Student: The target is an SDR family oxidoreductase from Pseudomonadota: MSEGALANRIAIVTGAASGIGKAIVEAYHGAGARILAADLNLPEFPELAGSDRIVTLVADVTAEDAPDKIVKAAIEAFGGLDILVNNAGICLPGSIEDQSLASWEKTLAINVTAPFRLTQAALPHMKEKGWGRIINLGSIMSDFGGPFLCAYGMSKHAMAGFTKSLAVDLGKYGITANYLQPGSIWTGMSKPFMEDQSFLDYWNTKTPVGRLGEPEEVAAPALFLATDEARFITGAGIRICGGAMASF

The starting minibinder is: MSPIQRAFYPVMGEIMLHGSDSEDFPEDNPSFAAQAMRKLDKALKEDGLDLKSVKFSKLTDEQFYKLLQALQ

Backbone model:
Amino acid sequence: MSEGALANRIAIVTGAASGIGKAIVEAYHGAGARILAADLNLPEFPELAGSDRIVTLVADVTAEDAPDKIVKAAIEAFGGLDILVNNAGICLPGSIEDQSLASWEKTLAINVTAPFRLTQAALPHMKEKGWGRIINLGSIMSDFGGPFLCAYGMSKHAMAGFTKSLAVDLGKYGITANYLQPGSIWTGMSKPFMEDQSFLDYWNTKTPVGRLGEPEEVAAPALFLATDEARFITGAGIRICGGAMASF
Amino acid sequence: MSPIQRAFYPVMGEIMLHGSDSEDFPEDNPSFAAQAMRKLDKALKEDGLDLKSVKFSKLTDEQFYKLLQALQ
Repeated sequence: MSEGALANRIAIVTGAASGIGKAIVEAYHGAGARILAADLNLPEFPELAGSDRIVTLVADVTAEDAPDKIVKAAIEAFGGLDILVNNAGICLPGSIEDQSLASWEKTLAINVTAPFRLTQAALPHMKEKGWGRIINLGSIMSDFGGPFLCAYGMSKHAMAGFTKSLAVDLGKYGITANYLQPGSIWTGMSKPFMEDQSFLDYWNTKTPVGRLGEPEEVAAPALFLATDEARFITGAGIRICGGAMASF
Repeated sequence: MSPIQRAFYPVMGEIMLHGSDSEDFPEDNPSFAAQAMRKLDKALKEDGLDLKSVKFSKLTDEQFYKLLQALQ
């Protein structure tokens, strides 16, 4: 059933070269979608080599021309646009006492303004079809504060608000907008921490399922939210945290 | 676990949320997570430590604070 769930749908995924973004591209491809995969690094999908349903693009989402370049690439490759996944993001830690203005502004530009600009560029194509899916990467920090997450926490709360505004404004066009709230998700770069017992003890204690999540476990809800069956889910945050946020 | 150590682990969780599949962070990897890991490793090396072998439970509060500052 999921293998054809996105048949003939055209998706843009940002931050697609690794981690959650890469897992979303792979899940969407397995479901029949055509995908424009954009990232600062050249995205590579060796297990999907030769597929005519993936086009890759090196792009900085904050560049002046990025919204037009990215949307144009999807249109030229596949003739349309149905799904936008705003997954590119950054975390630059700081408390209110020492968060630099430069790191605050960089956080806002990448995590908030870039999704806004790309969404504006994508919107006419979704409206023309009367169908669309916008999926934004939030965090469990979309609902809570944490120490040394001044700019980052603000940006993830902003994405929750932005997504709710999109849902309210765009529902009449058959467009849904939702945000993902992952907890702690491991990648290859997590390895030093996965070999540190105090790090593991912290997350195992906080997380009722007793482990860190995997990128594919975030991609699964991202896939469902992109399906036609998800048409009544809009303005929602979906926690993928192993229960970490169910209890203090 | 000290309060600063308790702050450090969620911060690393959010950094790794935007992370790379690569276990390495060479200078030519432009990803923001690779940049963060290089900053972390550099700060550890100033104290004679190495990211691939460090025991985070052995760090002082001052050392954790330096790591958080370096990651900005």

Tutor: All structures and effects here come from computation, and none is measured experimentally.

Student: What does K55Q do in the binder?

Tutor: Predicted binding is unchanged. Lysine and glutamine at this loop position both only graze the target's Asp196, so the positive charge seems to contribute little. The starting design remains the baseline.

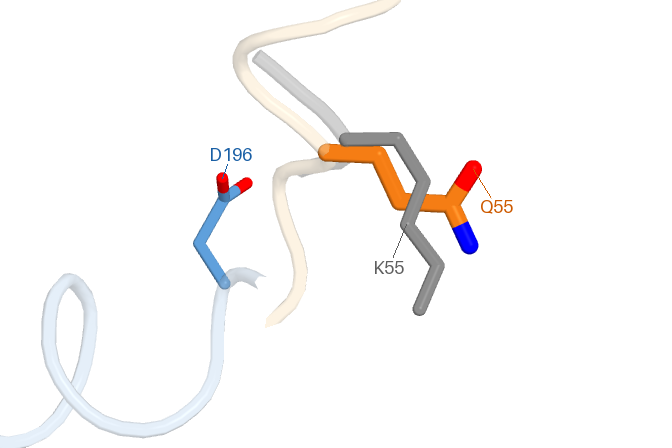
K55Q near Asp196, with the old side chain in gray, the new one in orange and the target in blue. Dashes in these pictures mark polar contacts in a single prediction; the description keeps to bonds found in a majority of the models.

Student: What about H18Y together with L51F?

Tutor: The predicted effect is neutral. In helix 1, Tyr18 keeps the histidine's contacts with the target's Gly89, Ile90 and Tyr152, reaches Leu137 and adds a hydrogen bond to Lys156. Phe51, in a loop, adds the target's Phe193 to its contact with Pro192. The binder's Ser20 loses a backbone hydrogen bond to the target's Thr187, which may offset these gains. Neither substitution is kept.

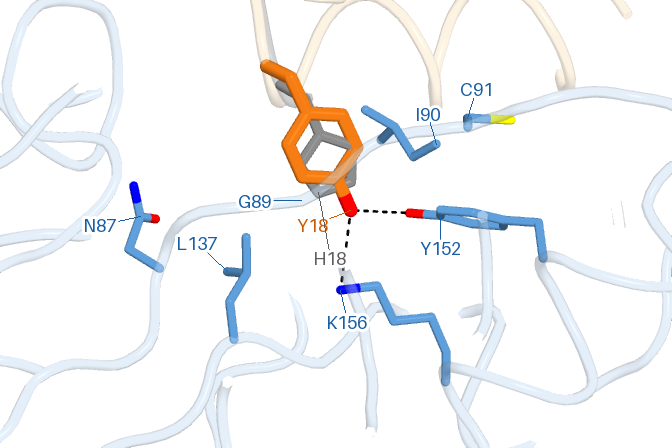
H18Y with the target's Gly89, Ile90, Leu137, Tyr152 and Lys156.

Student: And P10V, in helix 1?

Tutor: Predicted binding is improved. Proline touches the target's Tyr202, while valine lies against both Tyr202 and Pro147. The binder's Arg6 also meets Tyr202, and new hydrogen bonds join its Tyr9 backbone to the target's Trp203 and its Gln72 to the target's Pro93 backbone. Valine restores the backbone NH that proline lacks, so the helix may settle better while covering more nonpolar surface. This mutant becomes the baseline.

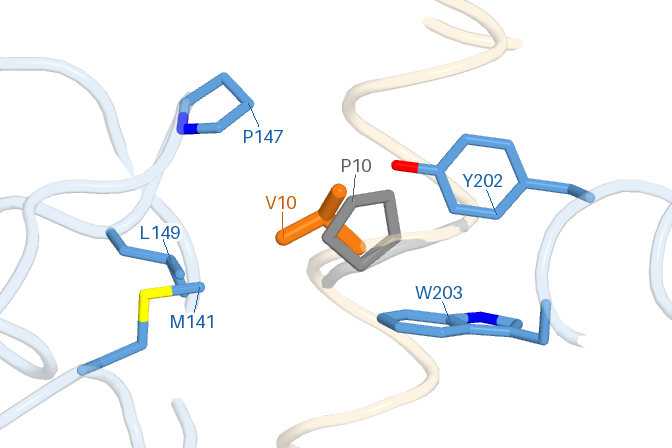
P10V with the target's Pro147, Tyr202 and Trp203.

Student: How does L51F fare alone on that baseline?

Tutor: It leaves predicted binding unchanged. Here the ring touches only the target's Pro192, as leucine does, and the binder's Met37 and Leu40 lose contact with the target's Phe193. The extra bulk brings no evident benefit, so Leu51 stays.

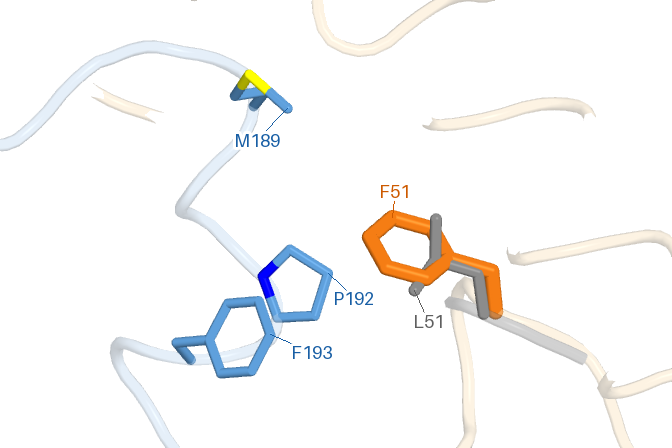
L51F with the target's Met189, Pro192 and Phe193.

Student: What happens with R6E and F32Y?

Tutor: The pair is computed to be favorable. In helix 1, Glu6 rests against the target's Tyr202 as arginine does, but also forms a hydrogen bond with it, which suits a carboxylate beside a phenolic hydroxyl. In helix 2, Tyr32 keeps the ring's contacts with the target's Leu40, Ile90 and Ile110, though not Lys106. The binder's Leu17 also gains the target's Ser139. The new hydrogen bond may help, but the credit cannot be divided between the substitutions. Both join Val10 in the baseline.

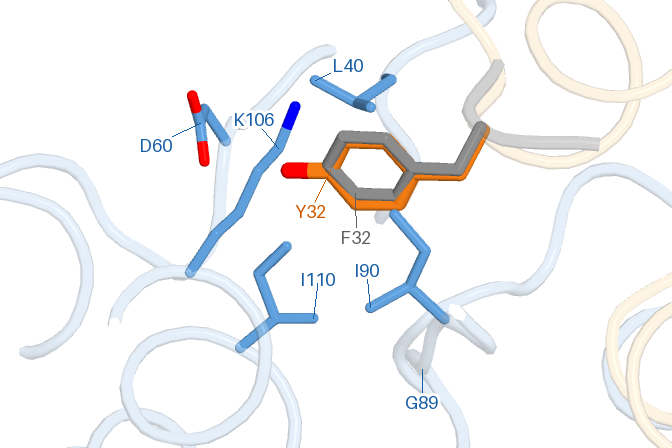
F32Y with the target's Leu40, Ile90, Lys106 and Ile110.

Student: What if position 10 changes again, with V10M?

Tutor: Predicted binding stays level. Methionine keeps the target's Pro147 and reaches Met141 and Leu149, but leaves Tyr202, and the binder's Glu6 loses its hydrogen bond to that tyrosine. This looks like an even trade, and Val10 is retained.

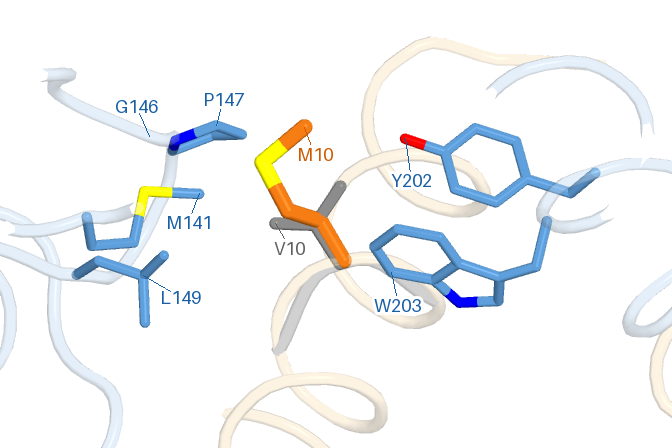
V10M with the target's Met141, Pro147, Leu149 and Tyr202.

Student: What does Q69K do in helix 3?

Tutor: Its predicted effect is neutral. Glutamine hardly reaches the target's Asp98, whereas lysine forms a salt bridge with it. Pairing charges costs them some hydration, which may cancel the benefit, and the binder's Met37 also loses the target's Phe193. The baseline keeps Gln69.

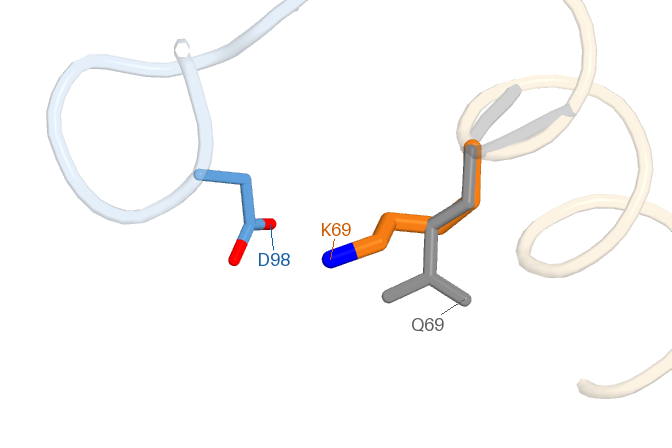
Q69K with the target's Asp98.

Student: And E14M with S22N?

Tutor: Predicted binding is unchanged. In helix 1, Met14 gives up the glutamate's hydrogen bonds to the target's Ser139 and Tyr152 but adds nonpolar contact with Ile140 and Leu149. In the following loop, Asn22 loses the serine's backbone hydrogen bond to the target's Met189, and some contacts elsewhere also go. Hydrophobic burial may compensate, though the separate effects are unknown. Neither is carried forward.

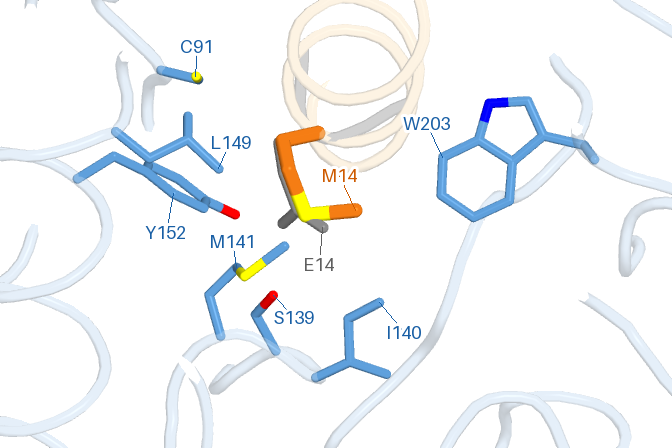
E14M with the target's Ser139, Ile140, Met141, Leu149 and Tyr152.

Student: How about I4M and L17Q, both in helix 1?

Tutor: Together they make no appreciable difference to predicted binding. Met4 touches the target's Phe148 just as isoleucine does. Gln17 keeps the target's Pro182 but exchanges leucine's contacts with Ile20 and Ser139 for a hydrogen bond to the Gly138 backbone. That partner may make a polar side chain tolerable here. The baseline stands.

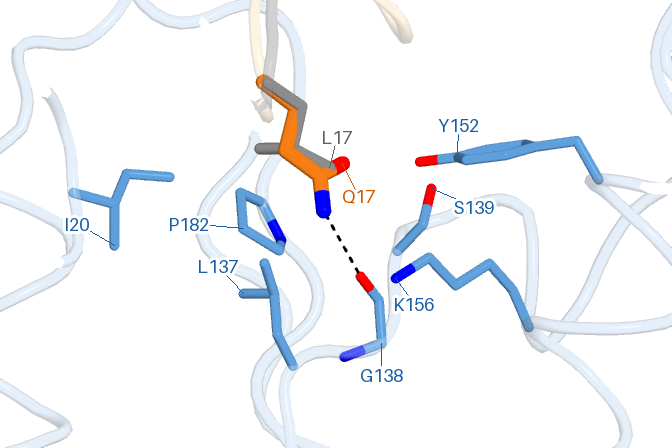
L17Q with the target's Ile20, Gly138, Ser139 and Pro182.

Student: What comes of S22V with Q72R?

Tutor: The predicted effect is negative. Val22 loses the backbone hydrogen bond to the target's Met189. At the binder's C-terminus, Gln72 forms hydrogen bonds with the target's Pro93, Asp98, Ser100 and Ser103 and lies against Gln99, whereas arginine holds only Asp98. Since the Met189 bond also disappears in the neutral mutant containing S22N, losing the glutamine's network is the likelier cause, though neither substitution is isolated. Both are dropped.

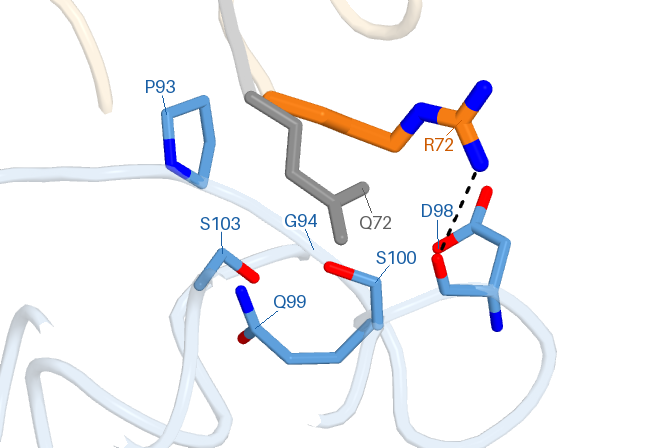
Q72R with the target's Pro93, Asp98, Gln99, Ser100 and Ser103.

Student: What about V54I?

Tutor: Predicted binding is unaffected. Either side chain in this loop makes only marginal contact with the target's Asp196, so the added carbon apparently has little to engage. Val54 remains.

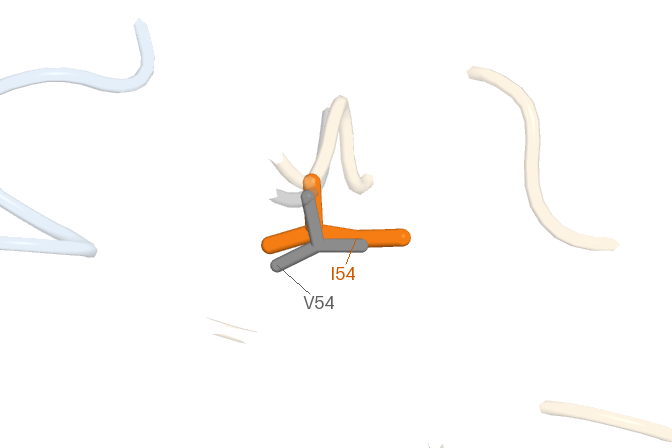
V54I, with no target residue close enough to be drawn.

Student: And Y32H combined with L71H?

Tutor: This mutant is computed to be unfavorable. His32 still meets the target's Leu40, Ile90 and Ile110, and His71, in helix 3, adds Leu92 to the leucine's contact with Pro93. Elsewhere, contacts are both gained and lost, with the target's Pro192 and Phe193 among the losses. Both substitutions put a more polar ring against nonpolar surface, a plausible cost that cannot be assigned to either alone. Tyr32 and Leu71 stay.

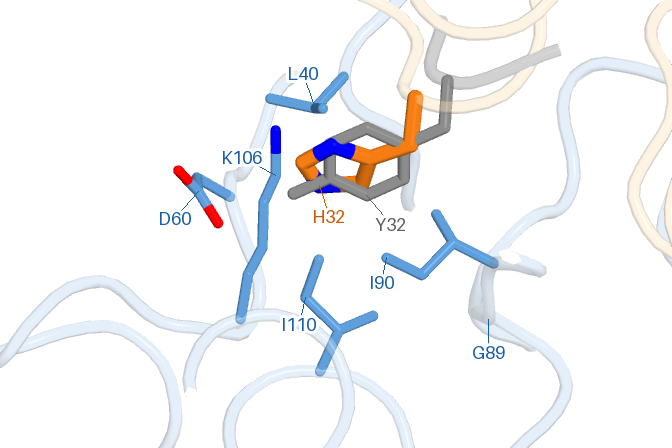
Y32H with the target's Leu40, Ile90 and Ile110.

Student: What does A7I do in helix 1?

Tutor: Predicted binding is reduced. Isoleucine touches the target's Pro147 and Phe148, as alanine does, but the binder's Ile4 loses Phe148, its Val10 loses Pro147, and its Gln72 loses the hydrogen bond to Pro93. The branched side chain probably crowds a snug site and holds its neighbors away. Ala7 is retained.

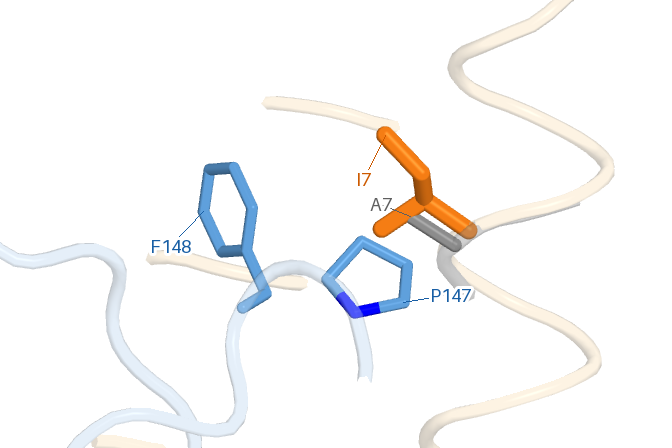
A7I with the target's Pro147 and Phe148.

Student: How does Y9D fare, in the same helix?

Tutor: Its predicted effect is negative. Tyrosine lies against the target's Ser198, Phe199 and Tyr202, with a hydrogen bond to Ser198. Aspartate keeps the aromatic neighbors and the backbone bond to Trp203 but loses Ser198, and the binder's Glu6 no longer bonds to Tyr202. A short, charged side chain is probably a poor replacement for a ring among aromatics. The baseline keeps Tyr9.

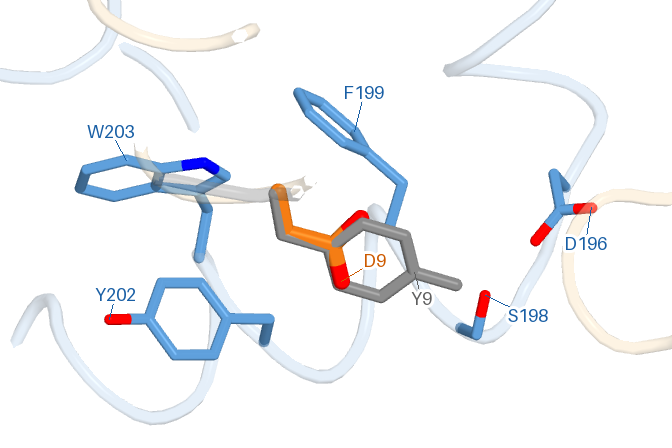
Y9D with the target's Ser198, Phe199, Tyr202 and Trp203.

Student: What about E23D, in the loop after that helix?

Tutor: Predicted binding is unchanged. The shorter aspartate loses touch with the target's Gly188 but preserves the salt bridge to Lys191, so either acid seems to serve. Glu23 stays.

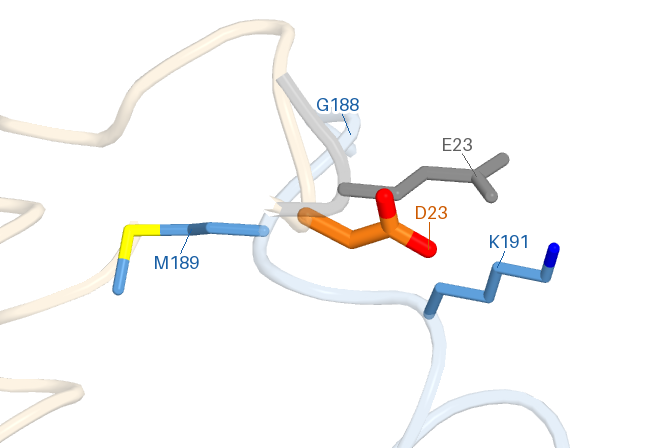
E23D with the target's Gly188 and Lys191.

Student: And L17Y?

Tutor: It is computed to be unfavorable. Tyrosine keeps leucine's contacts with the target's Ile20, Ser139 and Pro182, adds Leu137 and Ile185, and forms a hydrogen bond to the Gly138 backbone. These contacts do not explain the decline. Since glutamine is tolerated here alongside I4M, the rigid ring may simply be too bulky. Leu17 is kept.

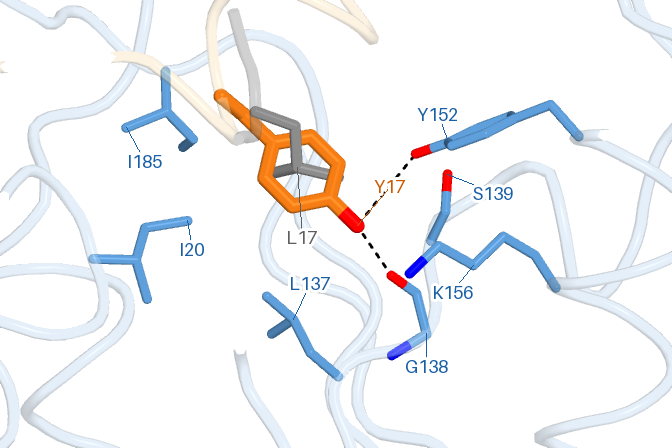
L17Y with the target's Ile20, Leu137, Gly138, Ser139 and Ile185.

Student: Which design is best overall?

Tutor: The one carrying R6E, P10V and F32Y. Its predicted binding is greatly improved over the start, and its interface is modelled with confidence.

Its sequence is: MSPIQEAFYVVMGEIMLHGSDSEDFPEDNPSYAAQAMRKLDKALKEDGLDLKSVKFSKLTDEQFYKLLQALQ

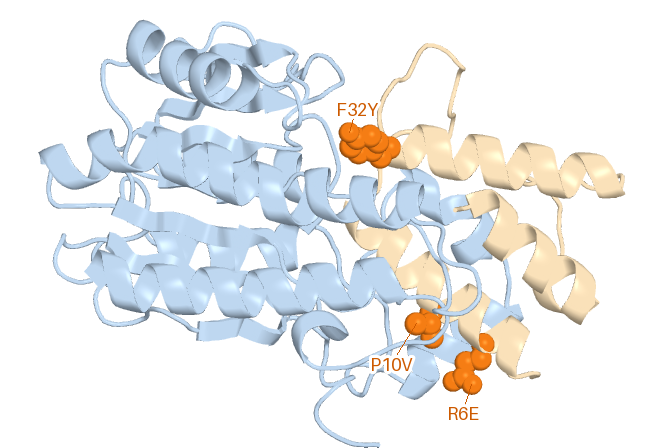
The final complex, with the target in pale blue, the binder in pale orange and the side chains that differ from the start as orange spheres.

Student: What does this target want from a binder?

Tutor: The predictions favor a closely fitting helix 1. Against the target's Pro147, Phe148 and the stretch from Ser198 to Trp203, that means a small residue at binder position 7, an aromatic at 9, and valine or methionine rather than proline at 10. Further along, Glu14 and His18 form hydrogen bonds with the target's Tyr152, although alternatives are tolerated in paired mutants, and position 17 suits a medium-sized side chain.

Glu6 and Tyr32 are favored as a pair. The predictions also support keeping hydrophobic character at binder positions 32 and 71, facing the target's Ile90 and Pro93, and glutamine at 72 for its hydrogen bonds. Either acid at 23 pairs with the target's Lys191, while the substitutions at 51, 54, 55 and 69 offer no predicted gain.

They argue against extra bulk at 7 or 17, aspartate at 9, histidines together at 32 and 71, and Arg72 combined with Val22. An added contact or salt bridge is not enough in itself: the favored designs gain contacts while largely preserving the fit around them.